# Designing a minibinder for Mini-ribonuclease 3

The binder covers a largely helical surface of Mini-ribonuclease 3 from Lachnospiraceae, where hydrophobic side chains lie among acidic and basic ones. The starting design, a 69-residue minibinder, lays two helices across this surface. All structures and binding changes here come from computational prediction, not measurement.

Target sequence: MEEGMMDLYSSIKERFTLPDVDLRTYSPLALAFLGDGVFEILIRTLIVGEGNLGAGNLHGYSAHIVKASSQRQLLEAVEEELTEEETDIYRRGRNAKSPTRSKNASMADYRIATGYEVLLGYLYLQGKQDRIFELVDLGLRRTGLWRRRS

Starting binder sequence: GEAELREAVRDVREAVRSDAREFLAEIREHFRGAPDSPEAKGALAYVSGYPERREERRAQEIRDDAANQ

The predicted pose of the binder on its target:
Amino acid sequence: MEEGMMDLYSSIKERFTLPDVDLRTYSPLALAFLGDGVFEILIRTLIVGEGNLGAGNLHGYSAHIVKASSQRQLLEAVEEELTEEETDIYRRGRNAKSPTRSKNASMADYRIATGYEVLLGYLYLQGKQDRIFELVDLGLRRTGLWRRRS
Amino acid sequence: GEAELREAVRDVREAVRSDAREFLAEIREHFRGAPDSPEAKGALAYVSGYPERREERRAQEIRDDAANQ
Repeated sequence: MEEGMMDLYSSIKERFTLPDVDLRTYSPLALAFLGDGVFEILIRTLIVGEGNLGAGNLHGYSAHIVKASSQRQLLEAVEEELTEEETDIYRRGRNAKSPTRSKNASMADYRIATGYEVLLGYLYLQGKQDRIFELVDLGLRRTGLWRRRS
Repeated sequence: GEAELREAVRDVREAVRSDAREFLAEIREHFRGAPDSPEAKGALAYVSGYPERREERRAQEIRDDAANQ
């Protein structure tokens, strides 16, 4: 399987001759920058791939799932399933300066959503595409944010 | 109410700006030897719009969620 089918990151790295990198040197927002895109392409693929949605509402469907409050729900739904390494990366991305019961729920949403995107970006750069699918699928099922037609 | 909504938006905007400062500072540090080089300018230009779009997107999500409550 290694030679015949590669995850997206490995394919891009090979095609464009990207250097090896030490993932520990990436800033949280660099990882979130990437994880934001990874999550969005996954969700957009689900929305378009379901096949019979009206074109005029595709943005609205995507925005509902990718917004910070939804990302928080997705992370919380799978938090107990994270490995120790994944938990550590998530918490670093959450901005661990002081884990706050923020004065408002929107700050908690933002911090947890950022940690979720950092985790996804981290997994992506490790070539762990299947793990990303597993966590997102489980989160969507547990939260009901994605309604399966069949 | 309205005051709590404004505070939430303000708090999240500042958090996004703080994260962005760290991100951009790391890029500038990488190019410390040649801060005005084409490589440094190119990297900053490439990523400069992302923090602003992220800030506005996260702020609008808060307002939209409040409006749908």

Each round makes one substitution in the working design, the best binder so far, and is judged against it.

## Round 1

What happens to predicted binding with I62Y?

Prediction: It gets much weaker. Binder I62, in helix 2, packs against target S106. With tyrosine there, no reliable complex emerges, perhaps because the ring is too bulky.

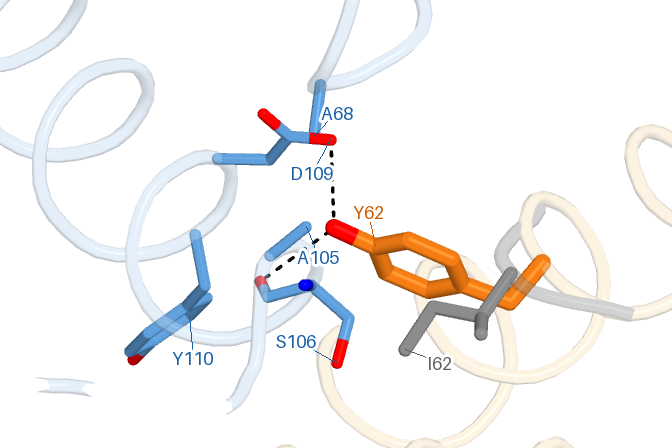
I62Y near target S106, D109 and Y110, with the old side chain gray, the new one orange and target residues blue. Dashes in these pictures mark polar contacts in a single prediction; the text goes by what most predictions agree on, which may be fewer bonds.

## Round 2

How does V12A affect modelled binding?

Prediction: Binding is greatly reduced. Binder V12, in helix 1, nestles against target S106, M107 and Y110. Alanine yields no dependable pose, and is probably too small to fill this largely hydrophobic site.

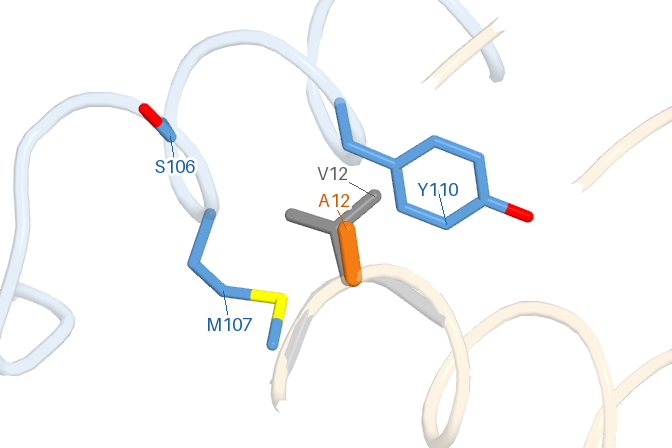
V12A laid onto the earlier pose, with target S106, M107 and Y110.

## Round 3

Is the R54Q variant predicted to bind more strongly?

Prediction: No, it appears comparable. Binder R54, in helix 2, touches target L29, hydrogen-bonds to T114 and forms a salt bridge with E117. Glutamine only grazes target D36, and binder Y50 and R58 also lose hydrogen bonds. The contacts do not explain why this costs so little. R54 stays.

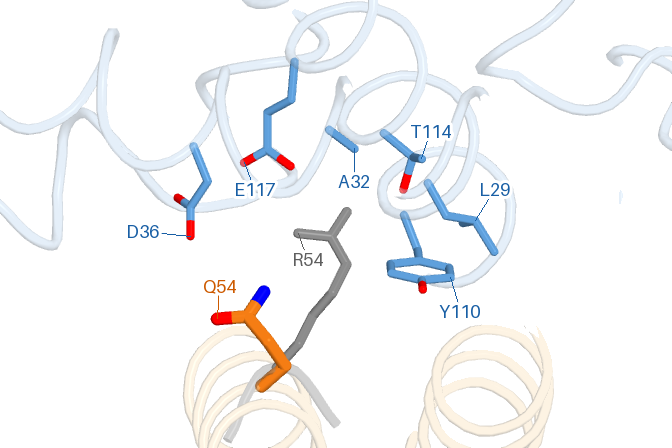
R54Q near target L29, D36, T114 and E117.

## Round 4

How is R58V expected to affect complex formation?

Prediction: It is strongly disfavoured. Binder R58, in helix 2, lies against target A68 and Y110, hydrogen-bonds to Q71 and pairs with E117. Short, nonpolar valine cannot make those polar links, which may be why no convincing pose results.

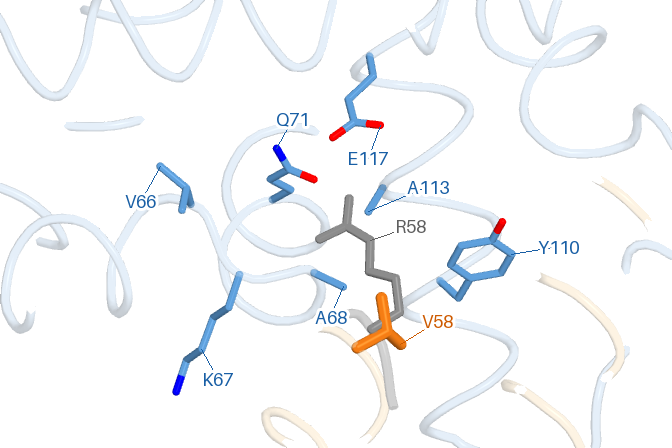
R58V near target A68, Q71, Y110 and E117.

## Round 5

Is R58L deleterious to predicted binding?

Prediction: Yes, though less so than valine. Leucine keeps only the packing against target Y110, and binder Y50 loses its hydrogen bond to target D36. A longer hydrophobic side chain seems to replace arginine's stem but not its charged tip.

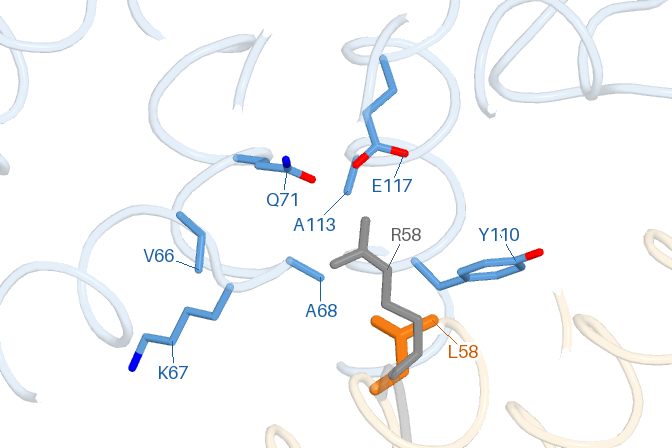
R58L near target A68, Q71, Y110 and E117.

## Round 6

Does Y50I sacrifice modelled binding strength?

Prediction: Yes, a great deal. Binder Y50, in helix 2, rests on target L29 and F33 and hydrogen-bonds to D36. Isoleucine gives no trustworthy pose, suggesting that hydrophobicity alone cannot replace the ring and hydroxyl.

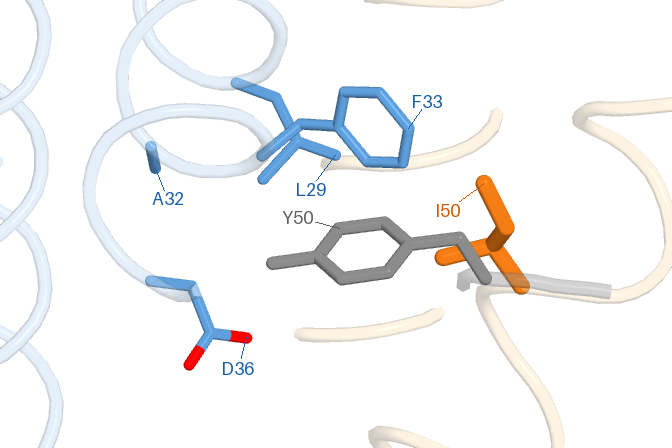
Y50I laid onto the earlier pose, with target L29, F33 and D36.

## Round 7

What happens to predicted binding with D19Y?

Prediction: It weakens sharply. Binder D19, in helix 1, hydrogen-bonds to target Y110. Tyrosine leaves the binding pose uncertain, possibly because a large neutral ring is a poor stand-in for a compact carboxylate.

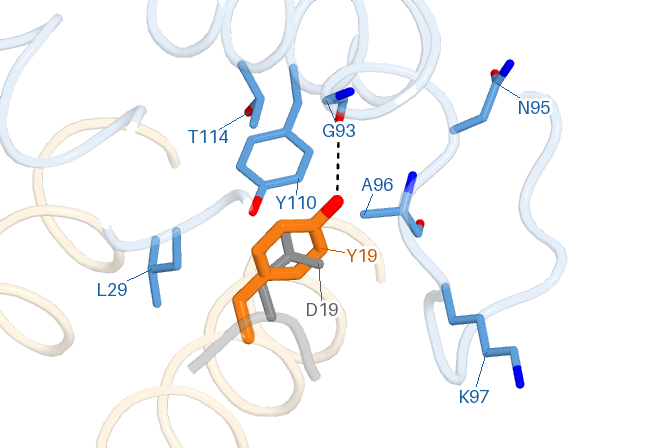
D19Y near target L29, K97 and Y110.

## Round 8

What does A15I do to modelled binding?

Prediction: It reduces it substantially. Binder A15, in helix 1, sits against target M107 and Y110. No reliable complex forms with isoleucine, whose branched side chain probably needs more room than the site offers.

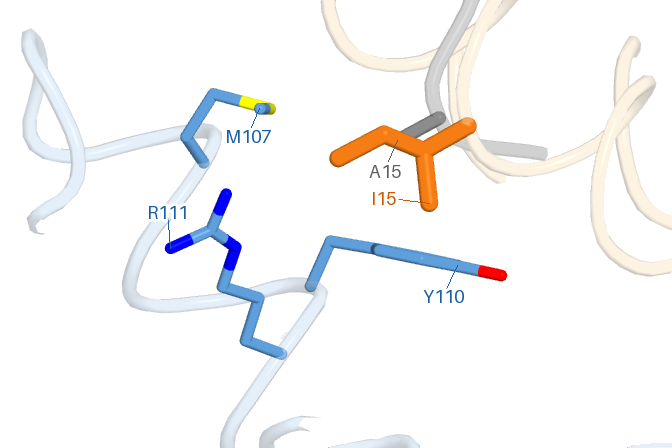
A15I near target M107, Y110 and R111.

## Round 9

Is the E26A variant predicted to bind more strongly?

Prediction: Yes, it appears to. Binder E26, in helix 1, touches and hydrogen-bonds to target S27, whereas alanine makes no lasting target contact. The contacts do not explain the gain, though alanine's preference for helices might contribute. E26A enters the working design.

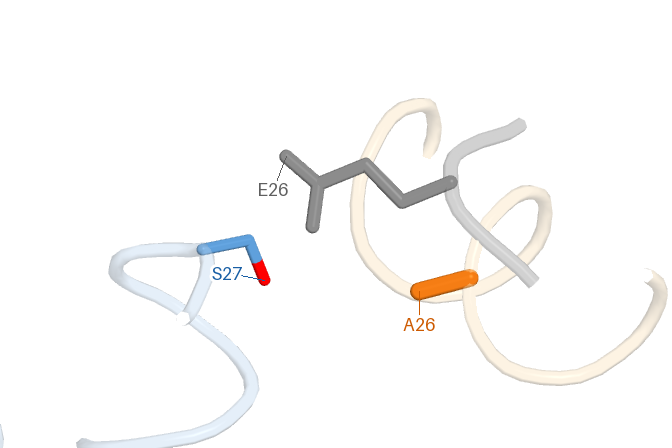
E26A near target S27.

## Round 10

How is D19S expected to affect complex formation?

Prediction: It is heavily disfavoured. Binder D19 now forms a salt bridge with target R111 as well as its hydrogen bond to Y110. Serine, like tyrosine, gives no dependable pose. Since small and large neutral replacements both fare badly, the carboxylate itself probably matters.

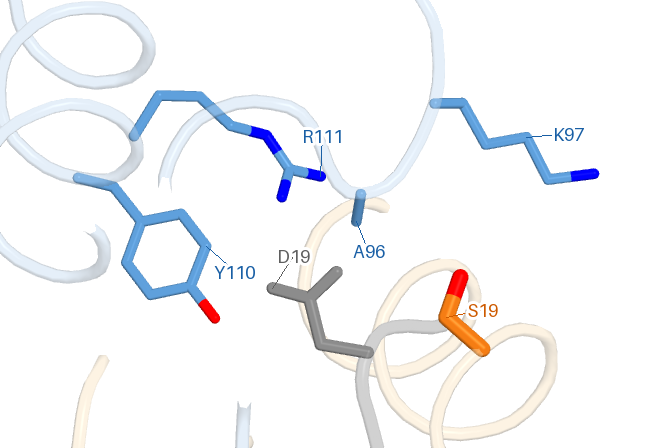
D19S laid onto the earlier pose, with target Y110 and R111.

## Round 11

Is R57E deleterious to predicted binding?

Prediction: Yes, severely. Binder R57, in helix 2, forms salt bridges with target D36 and E117. Glutamate yields no convincing pose, plausibly because it turns attraction to this acidic patch into repulsion.

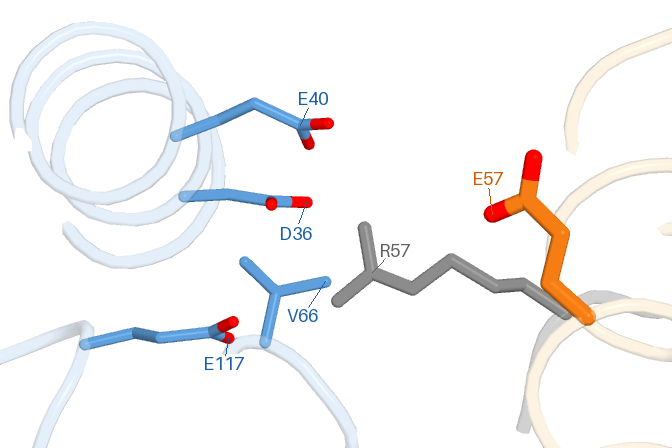
R57E laid onto the earlier pose, with target D36, E40 and E117.

## Round 12

Does A15L sacrifice modelled binding strength?

Prediction: Yes, by a wide margin. Leucine keeps alanine's contacts with target M107 and Y110 and adds R111. However, binder V12 loses target Y110, and binder Y50 loses its hydrogen bond to target D36. As with isoleucine, extra bulk seems to prevent a close fit.

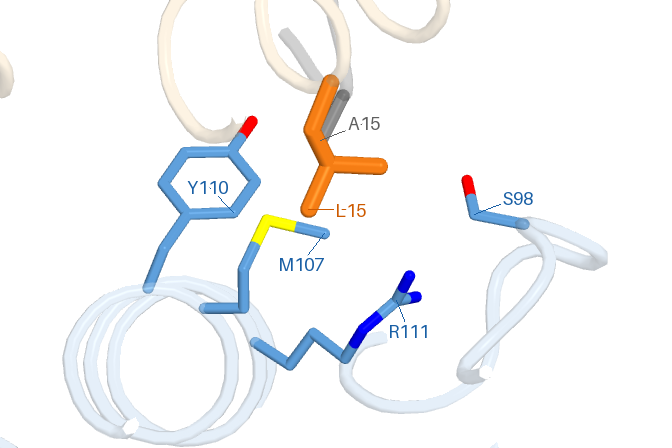
A15L near target M107, Y110 and R111.

## Round 13

What happens to predicted binding with Y50E?

Prediction: It becomes far weaker. Glutamate still touches target F33 but loses L29, and puts a negative charge beside target D36, where tyrosine makes a hydrogen bond. Together with Y50I, this suggests that the site suits a ring bearing a hydrogen-bond donor.

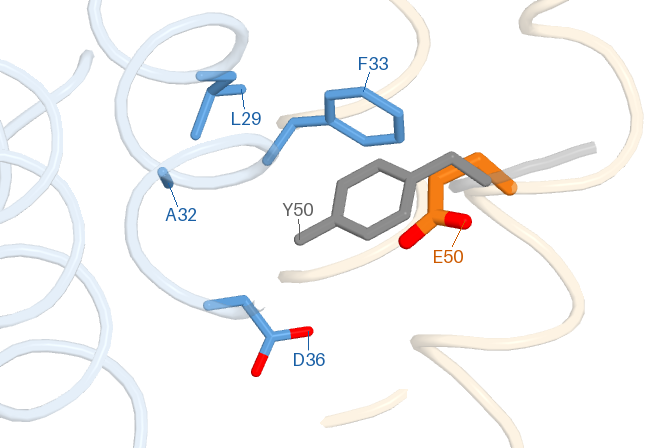
Y50E near target L29, F33 and D36.

## Round 14

How does R57D affect modelled binding?

Prediction: Binding is reduced. Aspartate makes no stable target contact, so the salt bridges to target D36 and E117 disappear, as does binder Y50's hydrogen bond to D36. The loss is smaller than with glutamate, perhaps because the shorter side chain holds its charge farther from the acidic patch.

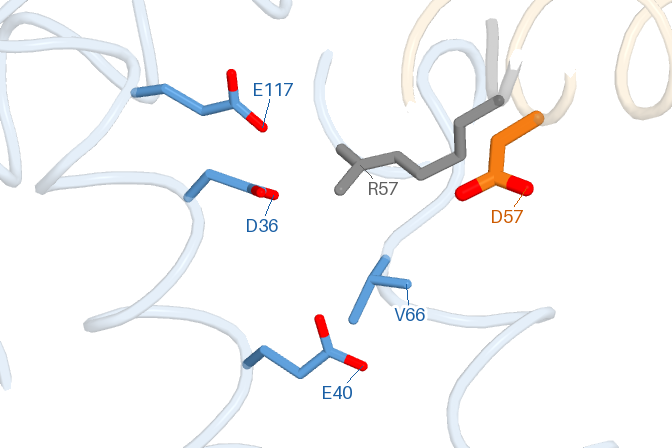
R57D near target D36, E40 and E117.

## Round 15

Is the R32K variant predicted to bind more strongly?

Prediction: Yes, it appears stronger. Position 32 lies in a binder loop, where neither arginine nor lysine makes a persistent target contact. Elsewhere, binder F23 loses touch with target F33, so the contacts leave the gain unexplained. R32K joins E26A in the working design.

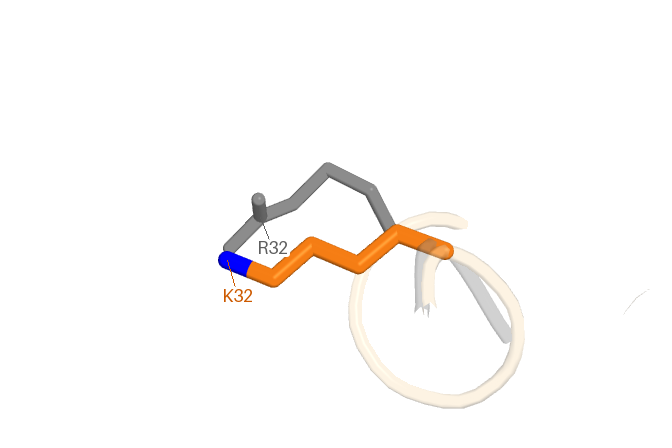
R32K, with no target residue close enough to be drawn.

## Round 16

How is I62V expected to affect complex formation?

Prediction: It is disfavoured. Valine still meets target S106, but binder V12 loses target M107, binder Y50 loses target L29, and binder D65 comes near the like-charged target D109. With larger tyrosine also faring poorly, isoleucine's size may be what seats the helix well.

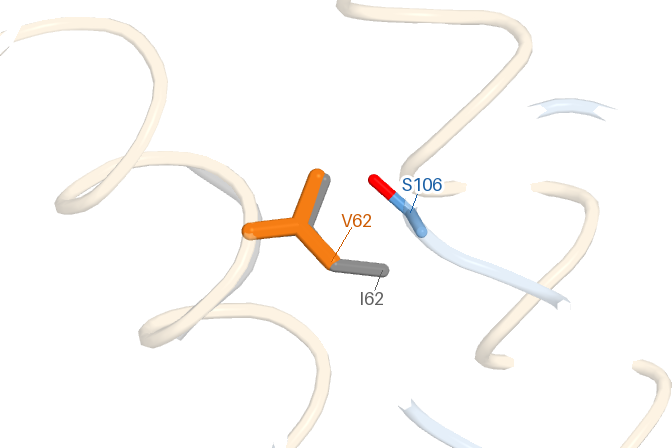
I62V near target S106.

## Round 17

Is P51Y deleterious to predicted binding?

Prediction: No, it is advantageous. Binder P51, in helix 2, packs against target L29, which tyrosine only brushes. Binder D19 and E22 now reach target L29, and binder F23 regains target F33. Meanwhile, binder Y50 and R54 leave L29, and binder R57 loses its salt bridge to target E117. Removing a proline may regularise the helix and let the interface resettle. P51Y is kept.

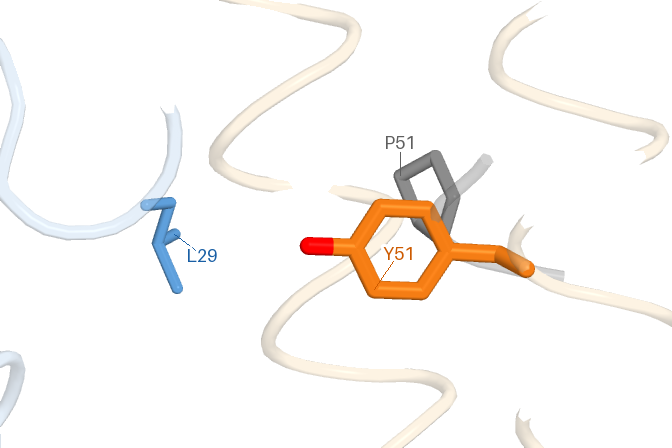
P51Y near target L29.

## The resulting design

The best design carries E26A+R32K+P51Y. It is predicted to bind far better than the starting design, with a confidently modelled interface.

Final binder sequence: GEAELREAVRDVREAVRSDAREFLAAIREHFKGAPDSPEAKGALAYVSGYYERREERRAQEIRDDAANQ

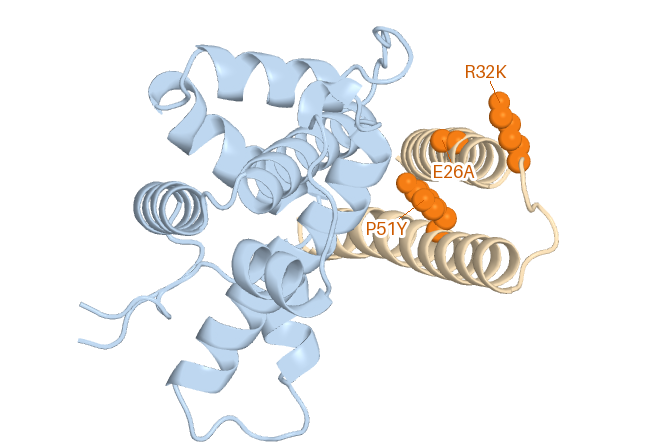
The whole final complex, with the target pale blue, the binder pale orange and side chains that differ from the start as orange spheres.

## What this target wants

Against target S106, M107 and Y110, the predictions favour closely sized nonpolar residues on the binder: valine at 12, alanine at 15 and isoleucine at 62. They disfavour shrinking 12, enlarging 15, or moving 62 to valine or tyrosine.

They also favour complementary polar groups. Binder D19 serves target Y110 and R111, while binder Y50 covers target F33 and hydrogen-bonds to D36. Binder R57 and R58 meet the acidic target D36 and E117, where R54 appears more replaceable. Avoid acids at binder positions 50 and 57, aliphatic replacements at 50 and 58, and loss of the carboxylate at 19.

The predicted gains come from binder A26, K32 and Y51, which themselves touch the target little or not at all. Here the predictions favour preserving the central contacts and varying the positions around them.